An aspartate on one of the target's helices was the most distinctive residue of this site, a negative charge ringed by polar and aromatic side chains from the binder. The target was the UPF0235 protein CMI59_09585 from Parvibaculum, possibly just one domain of it, and the binder was a nanobody. All structures and binding effects here were computed, and none is an experimental finding.

Target sequence: MRPPLPGDLPVRRAPDGVLVALKVTPKSGANRIEGLVGDGDGTRLRLRVTAAPEKGKANEAVMKLVAKAWGLPKSSLSIASGETAPLKMLLVRGDSAVLEEDIAAYIRGLS

Starting nanobody: EVQLVESGGGLVQPGGSLRLSCVGSGRTFGIATMGWYRQAPGQEPEFLARIFWNGVASYADSVKGRFTISRDLAKSTVYLQMDYLKPEDTAVYYCNAYVYGEPGRAWGQGTQVTVSS

The predicted pose of the binder on its target:
């Protein structure tokens, strides 16, 4: 049984980086990282992408959007779960303590 | 390796303003974030502000509304505009960066800011 996730933020450490909980809306009018939304278990970071929901296209758009926003190589990102679902877990590879701090700060700066 | 150099510190009267600069050189490819921290004698380092590649900024509550982080990508420079300075803002101010592929953060040498009559 794993311990509960941290309360209000959709970010937790992993051995090789952090996991970020996303809610992805495809076929939107723009590519945009929006802000926090609820999902019953906690919060998720809402993303909108213009790409179609077809296999792989939305995921590629998500990783491209996030890589550009955070200044990270796209190769450091992967969809850890939810590859075919709007509720996804994004793995962000790197220094886990630094990434957790920076991504939490980024999310707070959106409001 | 990235090298960071702060400048712009000095002595200023209460209520005054200063603009700090942090110039990056060397390996500047891969910088994801840059930020400002400060440390007064006998205190733990305090986070002040951070800016992301896309320009989103985040601030500590203690300085929100008085300090503004910004950047000039053409000059590889990040700035901290400090307004309405108080004696309790006296500290050494450090900039830092997270560079993808490196452990931890890269830090500058610091610049002294002293707010006094």
């Amino acid at each position: 049984m794993r311990p509960p996730l941290p309360g209000d933020l959709p970010v937790r450490r992993a051995p090789d980086g952090v996991l970020v909980a996303l809610k992805v809306t495809p076929k939107s009018g723009a590519n945009r990282i929006e802000g926090l939304v609820g999902d019953g278990d906690g919060t998720r970071l809402r993303l909108r992408v213009t790409a179609a929901p077809e296999k792989g296209k939305a995921n590629e758009a998500v990783m491209k959007l996030v890589a550009k926003a955070w200044g990270l190589p796209k190769s450091s990102l992967s969809i850890a779960s939810g590859e075919t679902a709007p509720l996804k877990m994004l793995l962000v590879r790197g220094d886990s303590a630094v990434l957790e701090e920076d991504i939490a700060a980024y999310i707070r700066g959106l409001s | 390796e990235v090298q960071l150099v702060e400048s712009g510190g000095g002595l200023v009267q209460p209520g005054g303003s200063l603009r700090l600069s942090c110039v990056g050189s060397g390996r500047t490819f891969g910088i994801a974030t840059m930020g400002w921290y400060r440390q007064a004698p006998g205190q733990e380092p305090e986070f002040l502000a951070r800016i992301f590649w896309n320009g989103v900024a985040s601030y500590a509550d203690s300085v929100k509304g008085r300090f503004t982080i910004s950047r000039d990508l053409a000059k590889s420079t990040v700035y901290l505009q400090m307004d309405y300075l108080k004696p309790e803002d006296t500290a050494v101010y450090y900039c830092n960066a997270y560079v993808y592929g490196e452990p931890g953060r890269a830090w500058g040498q610091g610049t002294q800011v002293t707010v006094s009559s």

Numbering runs sequentially along each chain, without an antibody scheme. The aspartate was target D102, met by binder T33, R50, F52 and R105. To one side, the binder's CDR2 loop reached target A69, A105 and Y106. To the other, CDR3 covered target L72, P73, D95, V98 and L99. Every edit was made to the binder, in the best design so far, called the current lead.

## Round 1: N54D+S58T

Against the starting design, N54D+S58T likely tied on binding and was not kept. In CDR2, D54 preserved the asparagine's hydrogen bonds to target A69 and Y106, and also leaned against Y106. The branched T58 lost the serine's hydrogen bond to the backbone of target A105, while binder V56 left target G109. The two edits may have offset each other, or both may have mattered little.

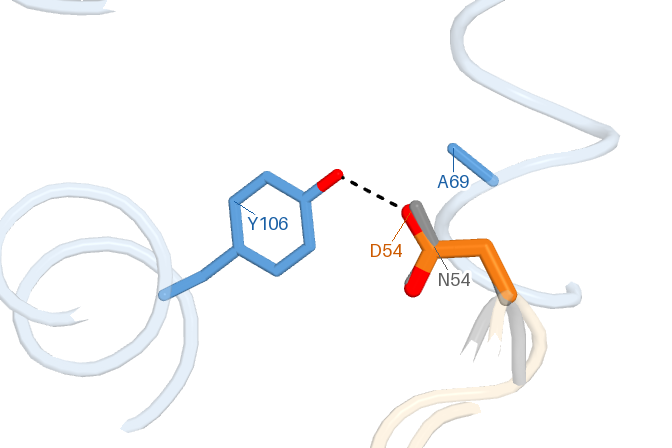
N54D beside target A69 and Y106, with the old side chain in gray, the new one in orange and target residues in blue. These views use one predicted model apiece and draw its polar contacts as dashes; the text follows the consensus of the predictions, so the two can differ.

## Round 2: F52V+E102R

The predicted verdict on F52V+E102R was strongly detrimental. Binder F52, in CDR2, had rested against target D102, A105 and Y106, whereas binder E102, in CDR3, had only grazed target D95. The variant could not be placed reliably. Valine probably covered too little of the helix, although the charge reversal may have contributed.

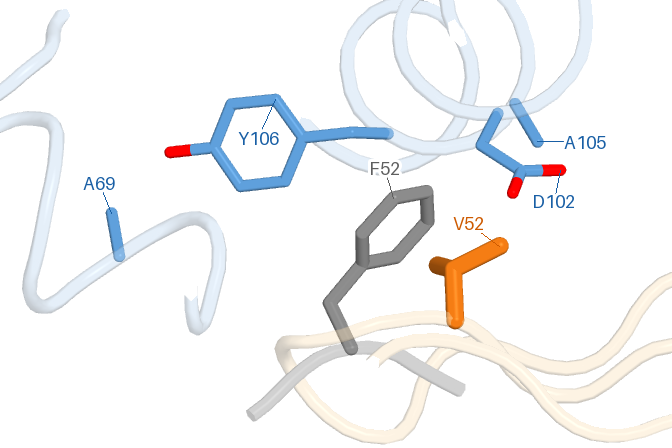
F52V with target A69, D102, A105 and Y106.

## Round 3: F52M+Y100L

F52M+Y100L amounted to a large downgrade in predicted binding. It removed both the F52 ring and the CDR3 tyrosine that had lain across target L72, P73 and S76, and no dependable binding position emerged. Methionine and leucine are hydrophobic but lack a flat face, so shape may have mattered at one or both positions.

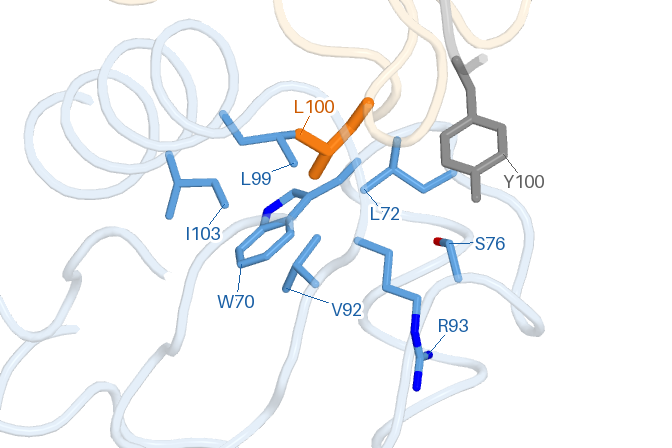
Y100L, laid onto the earlier design's pose, near target W70, L72, S76 and L99.

## Round 4: Y98R

Placed in the current lead, Y98R seemed highly unfavorable to modelled binding. Binder Y98, in CDR3, had hydrogen-bonded to the backbone of target D95 while nestling against D95, V98 and L99. With arginine, the complex became uncertain. Acidic residues lay nearby, but a flexible, charged chain apparently could not replace a ring on this partly hydrophobic patch.

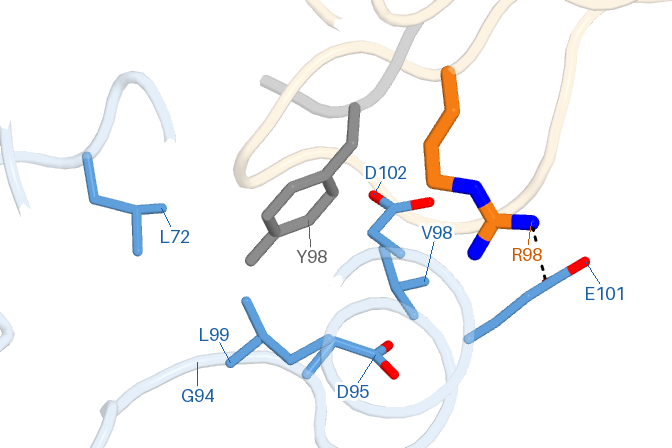
Y98R among target D95, V98, L99, E101 and D102.

## Round 5: Y98A

Against the current lead, Y98A likely lost on binding by a wide margin. Alanine only brushed target V98 and D102, and the tyrosine's hydrogen bond and close packing were gone. Since this lone edit introduced neither charge nor bulk, it suggested that the tyrosine itself supplied something important.

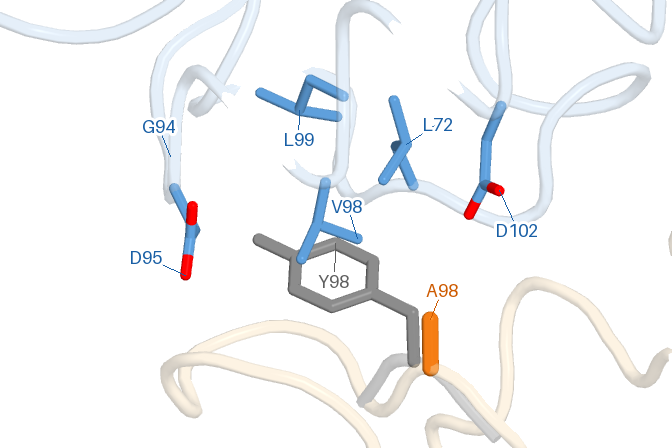
Y98A with target D95, V98, L99 and D102.

## Round 6: A32L+S58G

A32L+S58G was predicted to be detrimental. In CDR1, leucine touched target L72 just as alanine had, while G58 gave up the serine's hold on target A105. Binder W53 gained contact with target Y106, but R50 and F52 stopped packing against target D102, and N54 lost its backbone bond to target A69. Either added bulk or added flexibility could have unsettled CDR2.

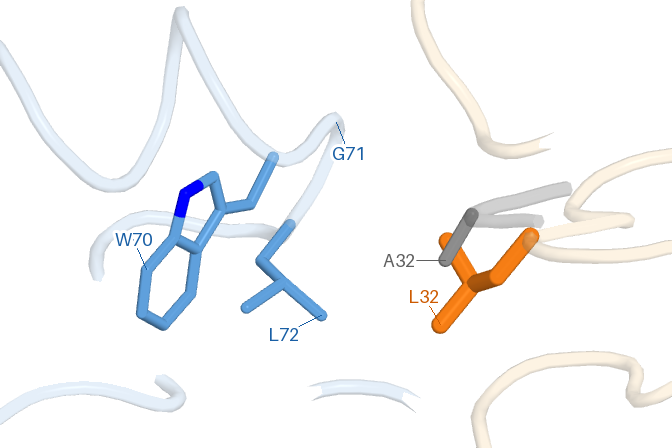
A32L beside target W70, G71 and L72.

## Round 7: A57L+Y98N

The models cast A57L+Y98N as a severe downgrade to binding, with no trustworthy arrangement of the complex. Binder A57, in CDR2, had scarcely reached target G109. Asparagine can form hydrogen bonds, but was probably too short and polar to cover target V98 and L99 as Y98 had. The leucine's share of the loss remained unknown.

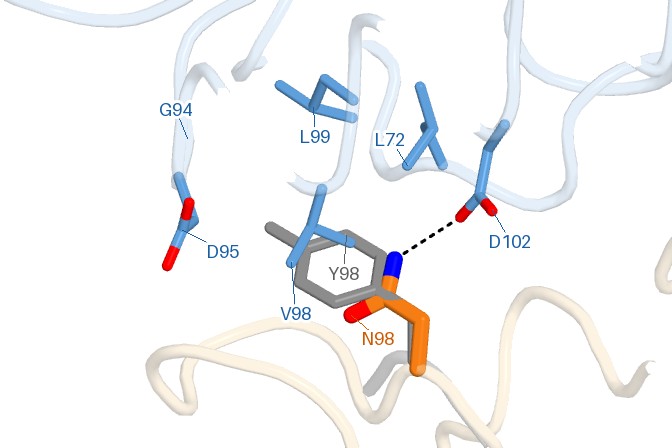
Y98N with target D95, V98, L99 and D102.

## Round 8: R50G+Y100F

In the current lead, R50G+Y100F appeared unfavorable to predicted binding. Glycine erased the salt bridges from CDR2's R50 to target E101 and D102. F100 still met target P73 and S76, but no longer L72. Binder F52 traded target A105 for W70, and binder N54 exchanged its hydrogen bonds for new ones to the backbone of target K68 and A69. Losing a positive charge opposite the acidic pair was a plausible cause, though it was not tested alone.

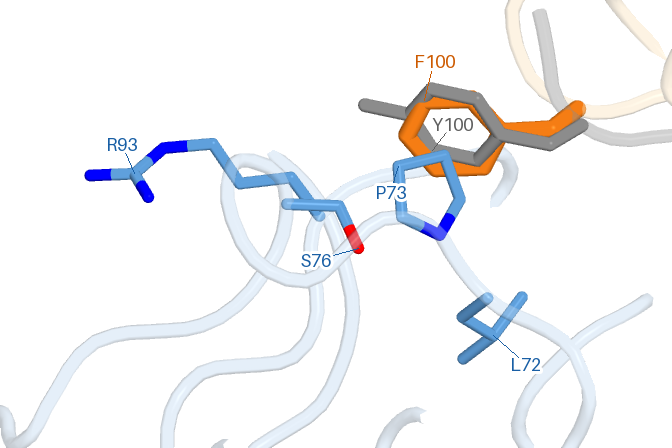
Y100F near target L72, P73, S76 and R93.

## Round 9: T33W+Y98D

T33W+Y98D likely lost heavily to the current lead on binding, and its placement was unresolved. In CDR1, T33 had hydrogen-bonded to target D102, where tryptophan might have been crowded. Aspartate at 98 removed the ring and risked repulsion from target D95 and D102. Either edit could have done harm.

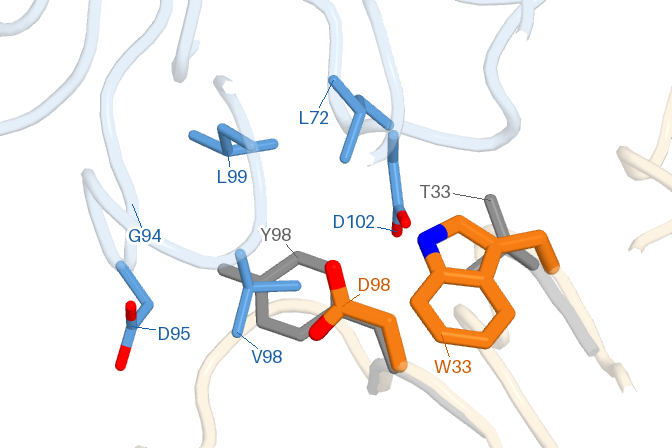
T33W+Y98D, laid onto the earlier design's pose, with target D95, V98, L99 and D102.

## Round 10: W53Y

The computed verdict on W53Y was beneficial, and the variant became the current lead. The CDR2 tryptophan had rested against target G71, while tyrosine reached both W70 and G71. The smaller ring may have fitted more closely where the target's helix turned into a loop. With no accompanying edit, the gain belonged to this position.

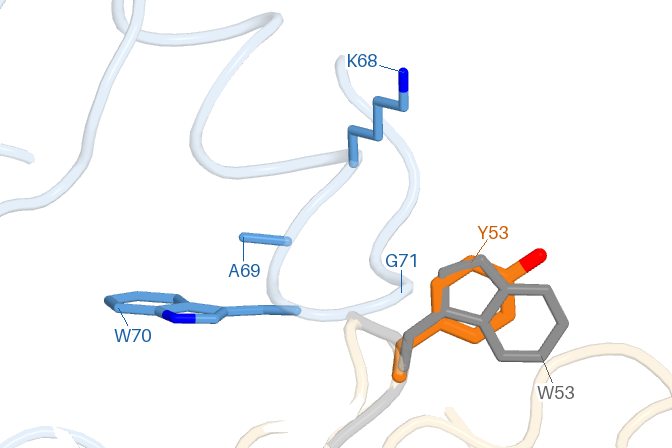
W53Y beside target K68, A69, W70 and G71.

## Round 11: G30I+Y98Q

G30I+Y98Q came out as a steep downgrade in expected binding, with no convincing bound position. Binder G30, in CDR1, had only skimmed target G71, and isoleucine may have restricted that loop. Glutamine at 98 was longer than asparagine but still offered no ring to target V98 and L99. The loss matched earlier replacements of Y98.

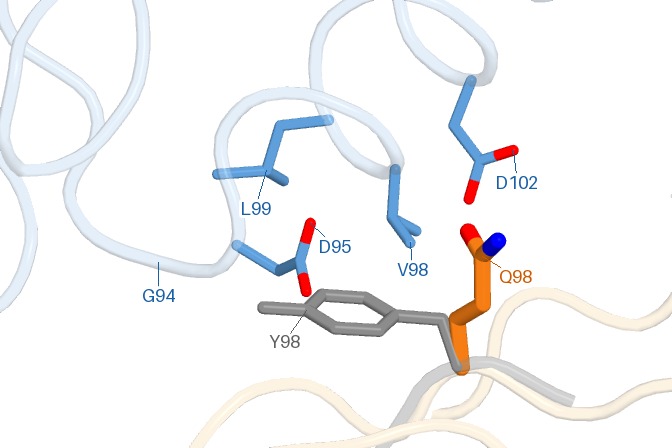
Y98Q, laid onto the earlier design's pose, with target D95, V98, L99 and D102.

## Round 12: Y53N+S58A

Added to the current lead, Y53N+S58A seemed favorable to modelled binding, and both edits were carried forward. N53 left target W70 and G71 to settle against K68 and A69, hydrogen-bonding to the backbone of each. A58 still touched target A105 without the serine's hydrogen bond. Binder Y98 gained target L72, while T33 left target D102 and N54 lost its backbone bond to A69.

A helix end exposes backbone carbonyls, which may have suited a small hydrogen-bond donor at 53. The alanine could also have helped.

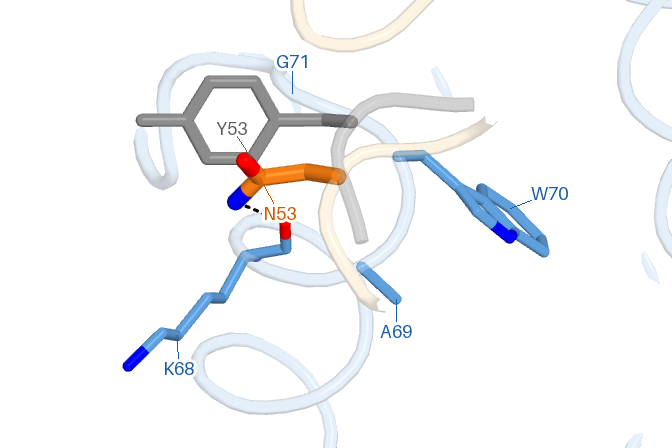
Y53N with target K68, A69, W70 and G71.

## Round 13: F52Y+Y98R

Against the current lead, F52Y+Y98R likely lost badly on binding. Y52 hydrogen-bonded to the backbone of target D102 and Y106 but left A105. R98 kept target V98 and L99 and lost L72 and D95, gaining a salt bridge to D102 and hydrogen bonds to the backbone of W70 and G71. The binder shifted, separating its N53 side chain from target A69 and its Y100 from target S76. The new polar contacts apparently did not make up for the altered fit.

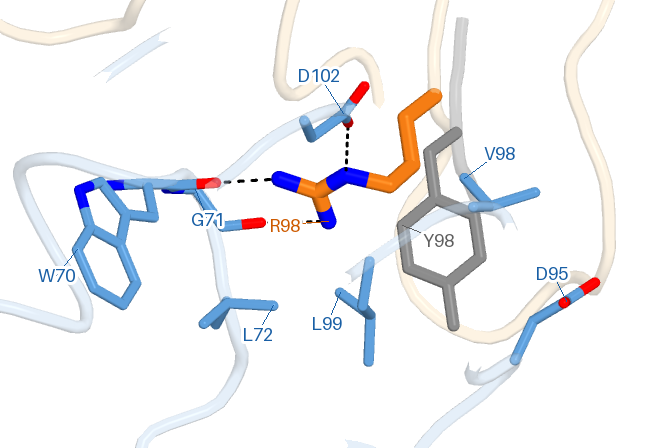
Y98R among target W70, G71, D95, V98, L99 and D102.

## Round 14: N53G+A58S

N53G+A58S was judged detrimental to predicted binding. Glycine retained the backbone bond to target A69 but lost the asparagine's packing and its hydrogen bond to target K68. S58 touched target A105 without regaining its old hydrogen bond. Binder Y98 left target L72, although T33 recovered target D102 and R50 bridged to target E101. The result was consistent with a useful N53 side chain, but again did not separate 53 from 58.

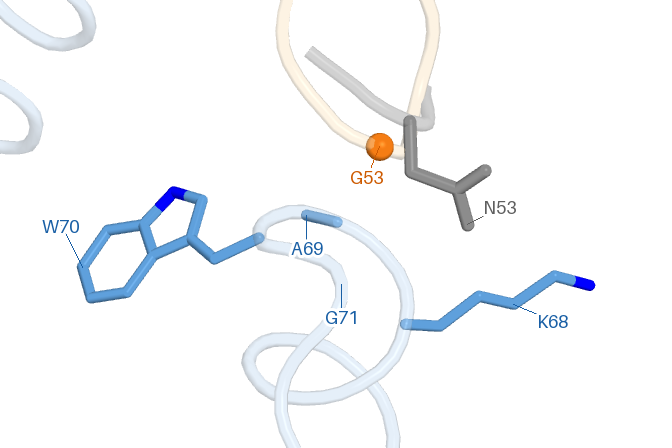
N53G beside target K68, A69, W70 and G71.

## Round 15: F29S+N54D

F29S+N54D registered as an upgrade to predicted binding and became the current lead. Position 29, in CDR1, had no stable target contact before or after. D54 kept the asparagine's contacts with target A69 and Y106 and restored the backbone bond to A69. Binder T33 again hydrogen-bonded to target D102, N53 moved its packing from target A69 to G71, and Y100 took over target L72 from Y98.

A carboxylate is a good acceptor for a tyrosine hydroxyl. However, N54D had been part of a tie in round 1, so the gain may have depended on its new neighbors or on an indirect effect of F29S.

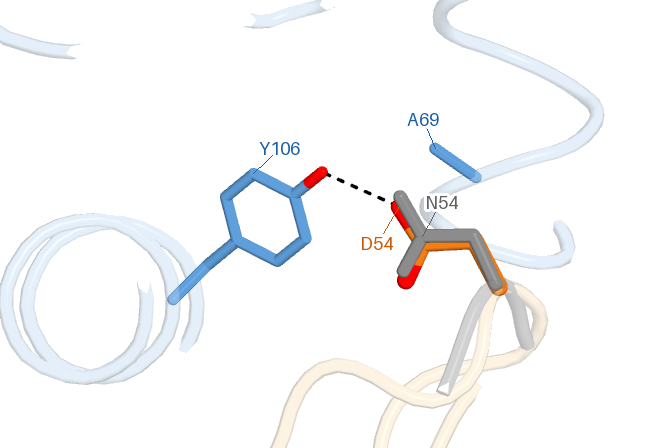
N54D with target A69 and Y106.

## Round 16: D54N+Y98D

In the current lead, D54N+Y98D appeared deeply unfavorable to computed binding, and the complex could not be modelled with confidence. Earlier leads had accommodated N54 beside target A69 and Y106. The likelier cause was therefore D98, which put a short acid where the tyrosine had met target D95, V98 and L99.

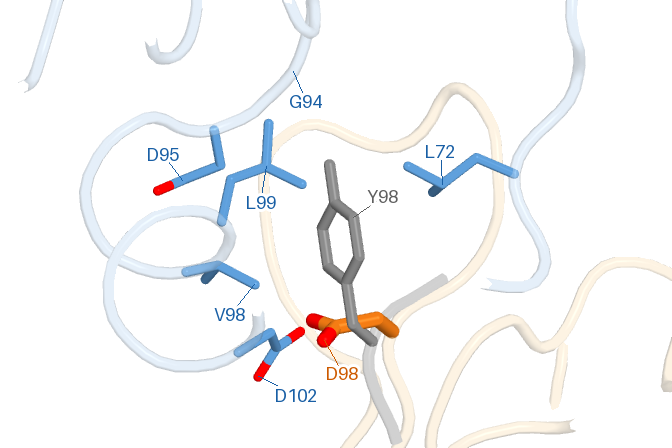
Y98D among target D95, V98, L99 and D102.

## Round 17: Y59F+P103Y

Against the current lead, Y59F+P103Y likely tied on binding and was not adopted. Position 59, in CDR2, made no lasting target contact with either ring. In CDR3, Y103 lay against target D95, which proline had only grazed. That extra contact brought no evident benefit to the pair.

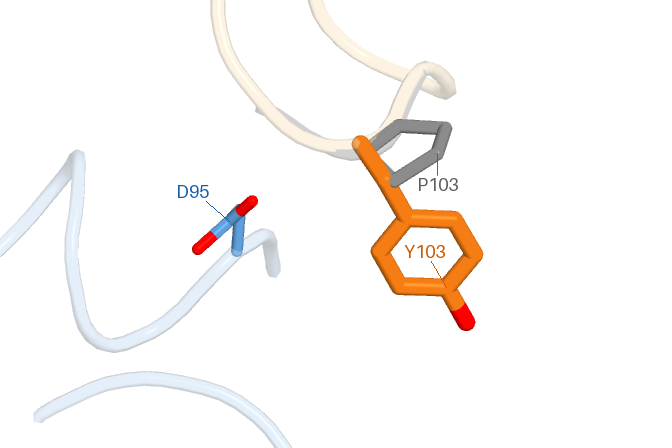
P103Y beside target D95.

## What the predictions favored

The best design was the one from round 15, differing from the start by F29S+W53N+N54D+S58A. Its predicted binding was far better than the start's, and its interface was modelled with confidence.

Final nanobody: EVQLVESGGGLVQPGGSLRLSCVGSGRTSGIATMGWYRQAPGQEPEFLARIFNDGVAAYADSVKGRFTISRDLAKSTVYLQMDYLKPEDTAVYYCNAYVYGEPGRAWGQGTQVTVSS

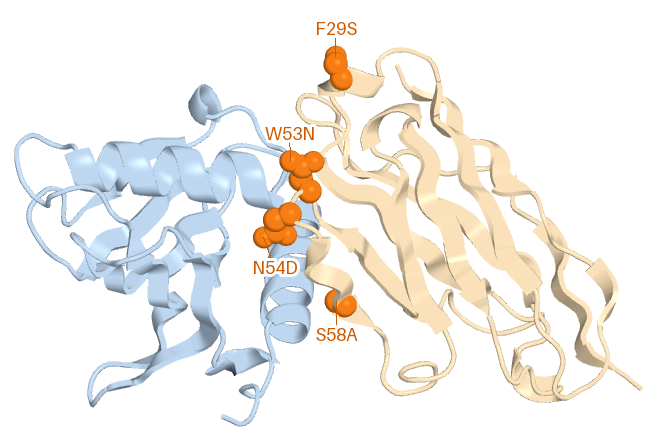
The final complex, with the target in pale blue, the binder in pale orange and side chains that differ from the start as orange spheres.

The predictions most clearly favored tyrosine at binder 98, covering target V98 and L99 and bonding to the backbone of D95. They also favored keeping F52 against the target's D102, A105 and Y106, and Y100 over its L72, P73 and S76, although those rings were only changed in paired edits.

The target's acidic E101 and D102 were best served in these models by positive charges at binder R50 and R105, with hydrogen bonds from T33 and framework Y37. Binder G104 added a backbone bond to target D95, and V56 covered target Y106, G109 and L110. Y37, V56, G104 and R105 were never edited.

Near target K68, A69 and Y106, the predictions favored compact polar residues, N53 and D54, with a small A58 against target A105. They argued against small, polar or charged replacements for Y98 and, less directly, against aliphatic substitutes for the other interface rings or glycine at 50, 53 or 58.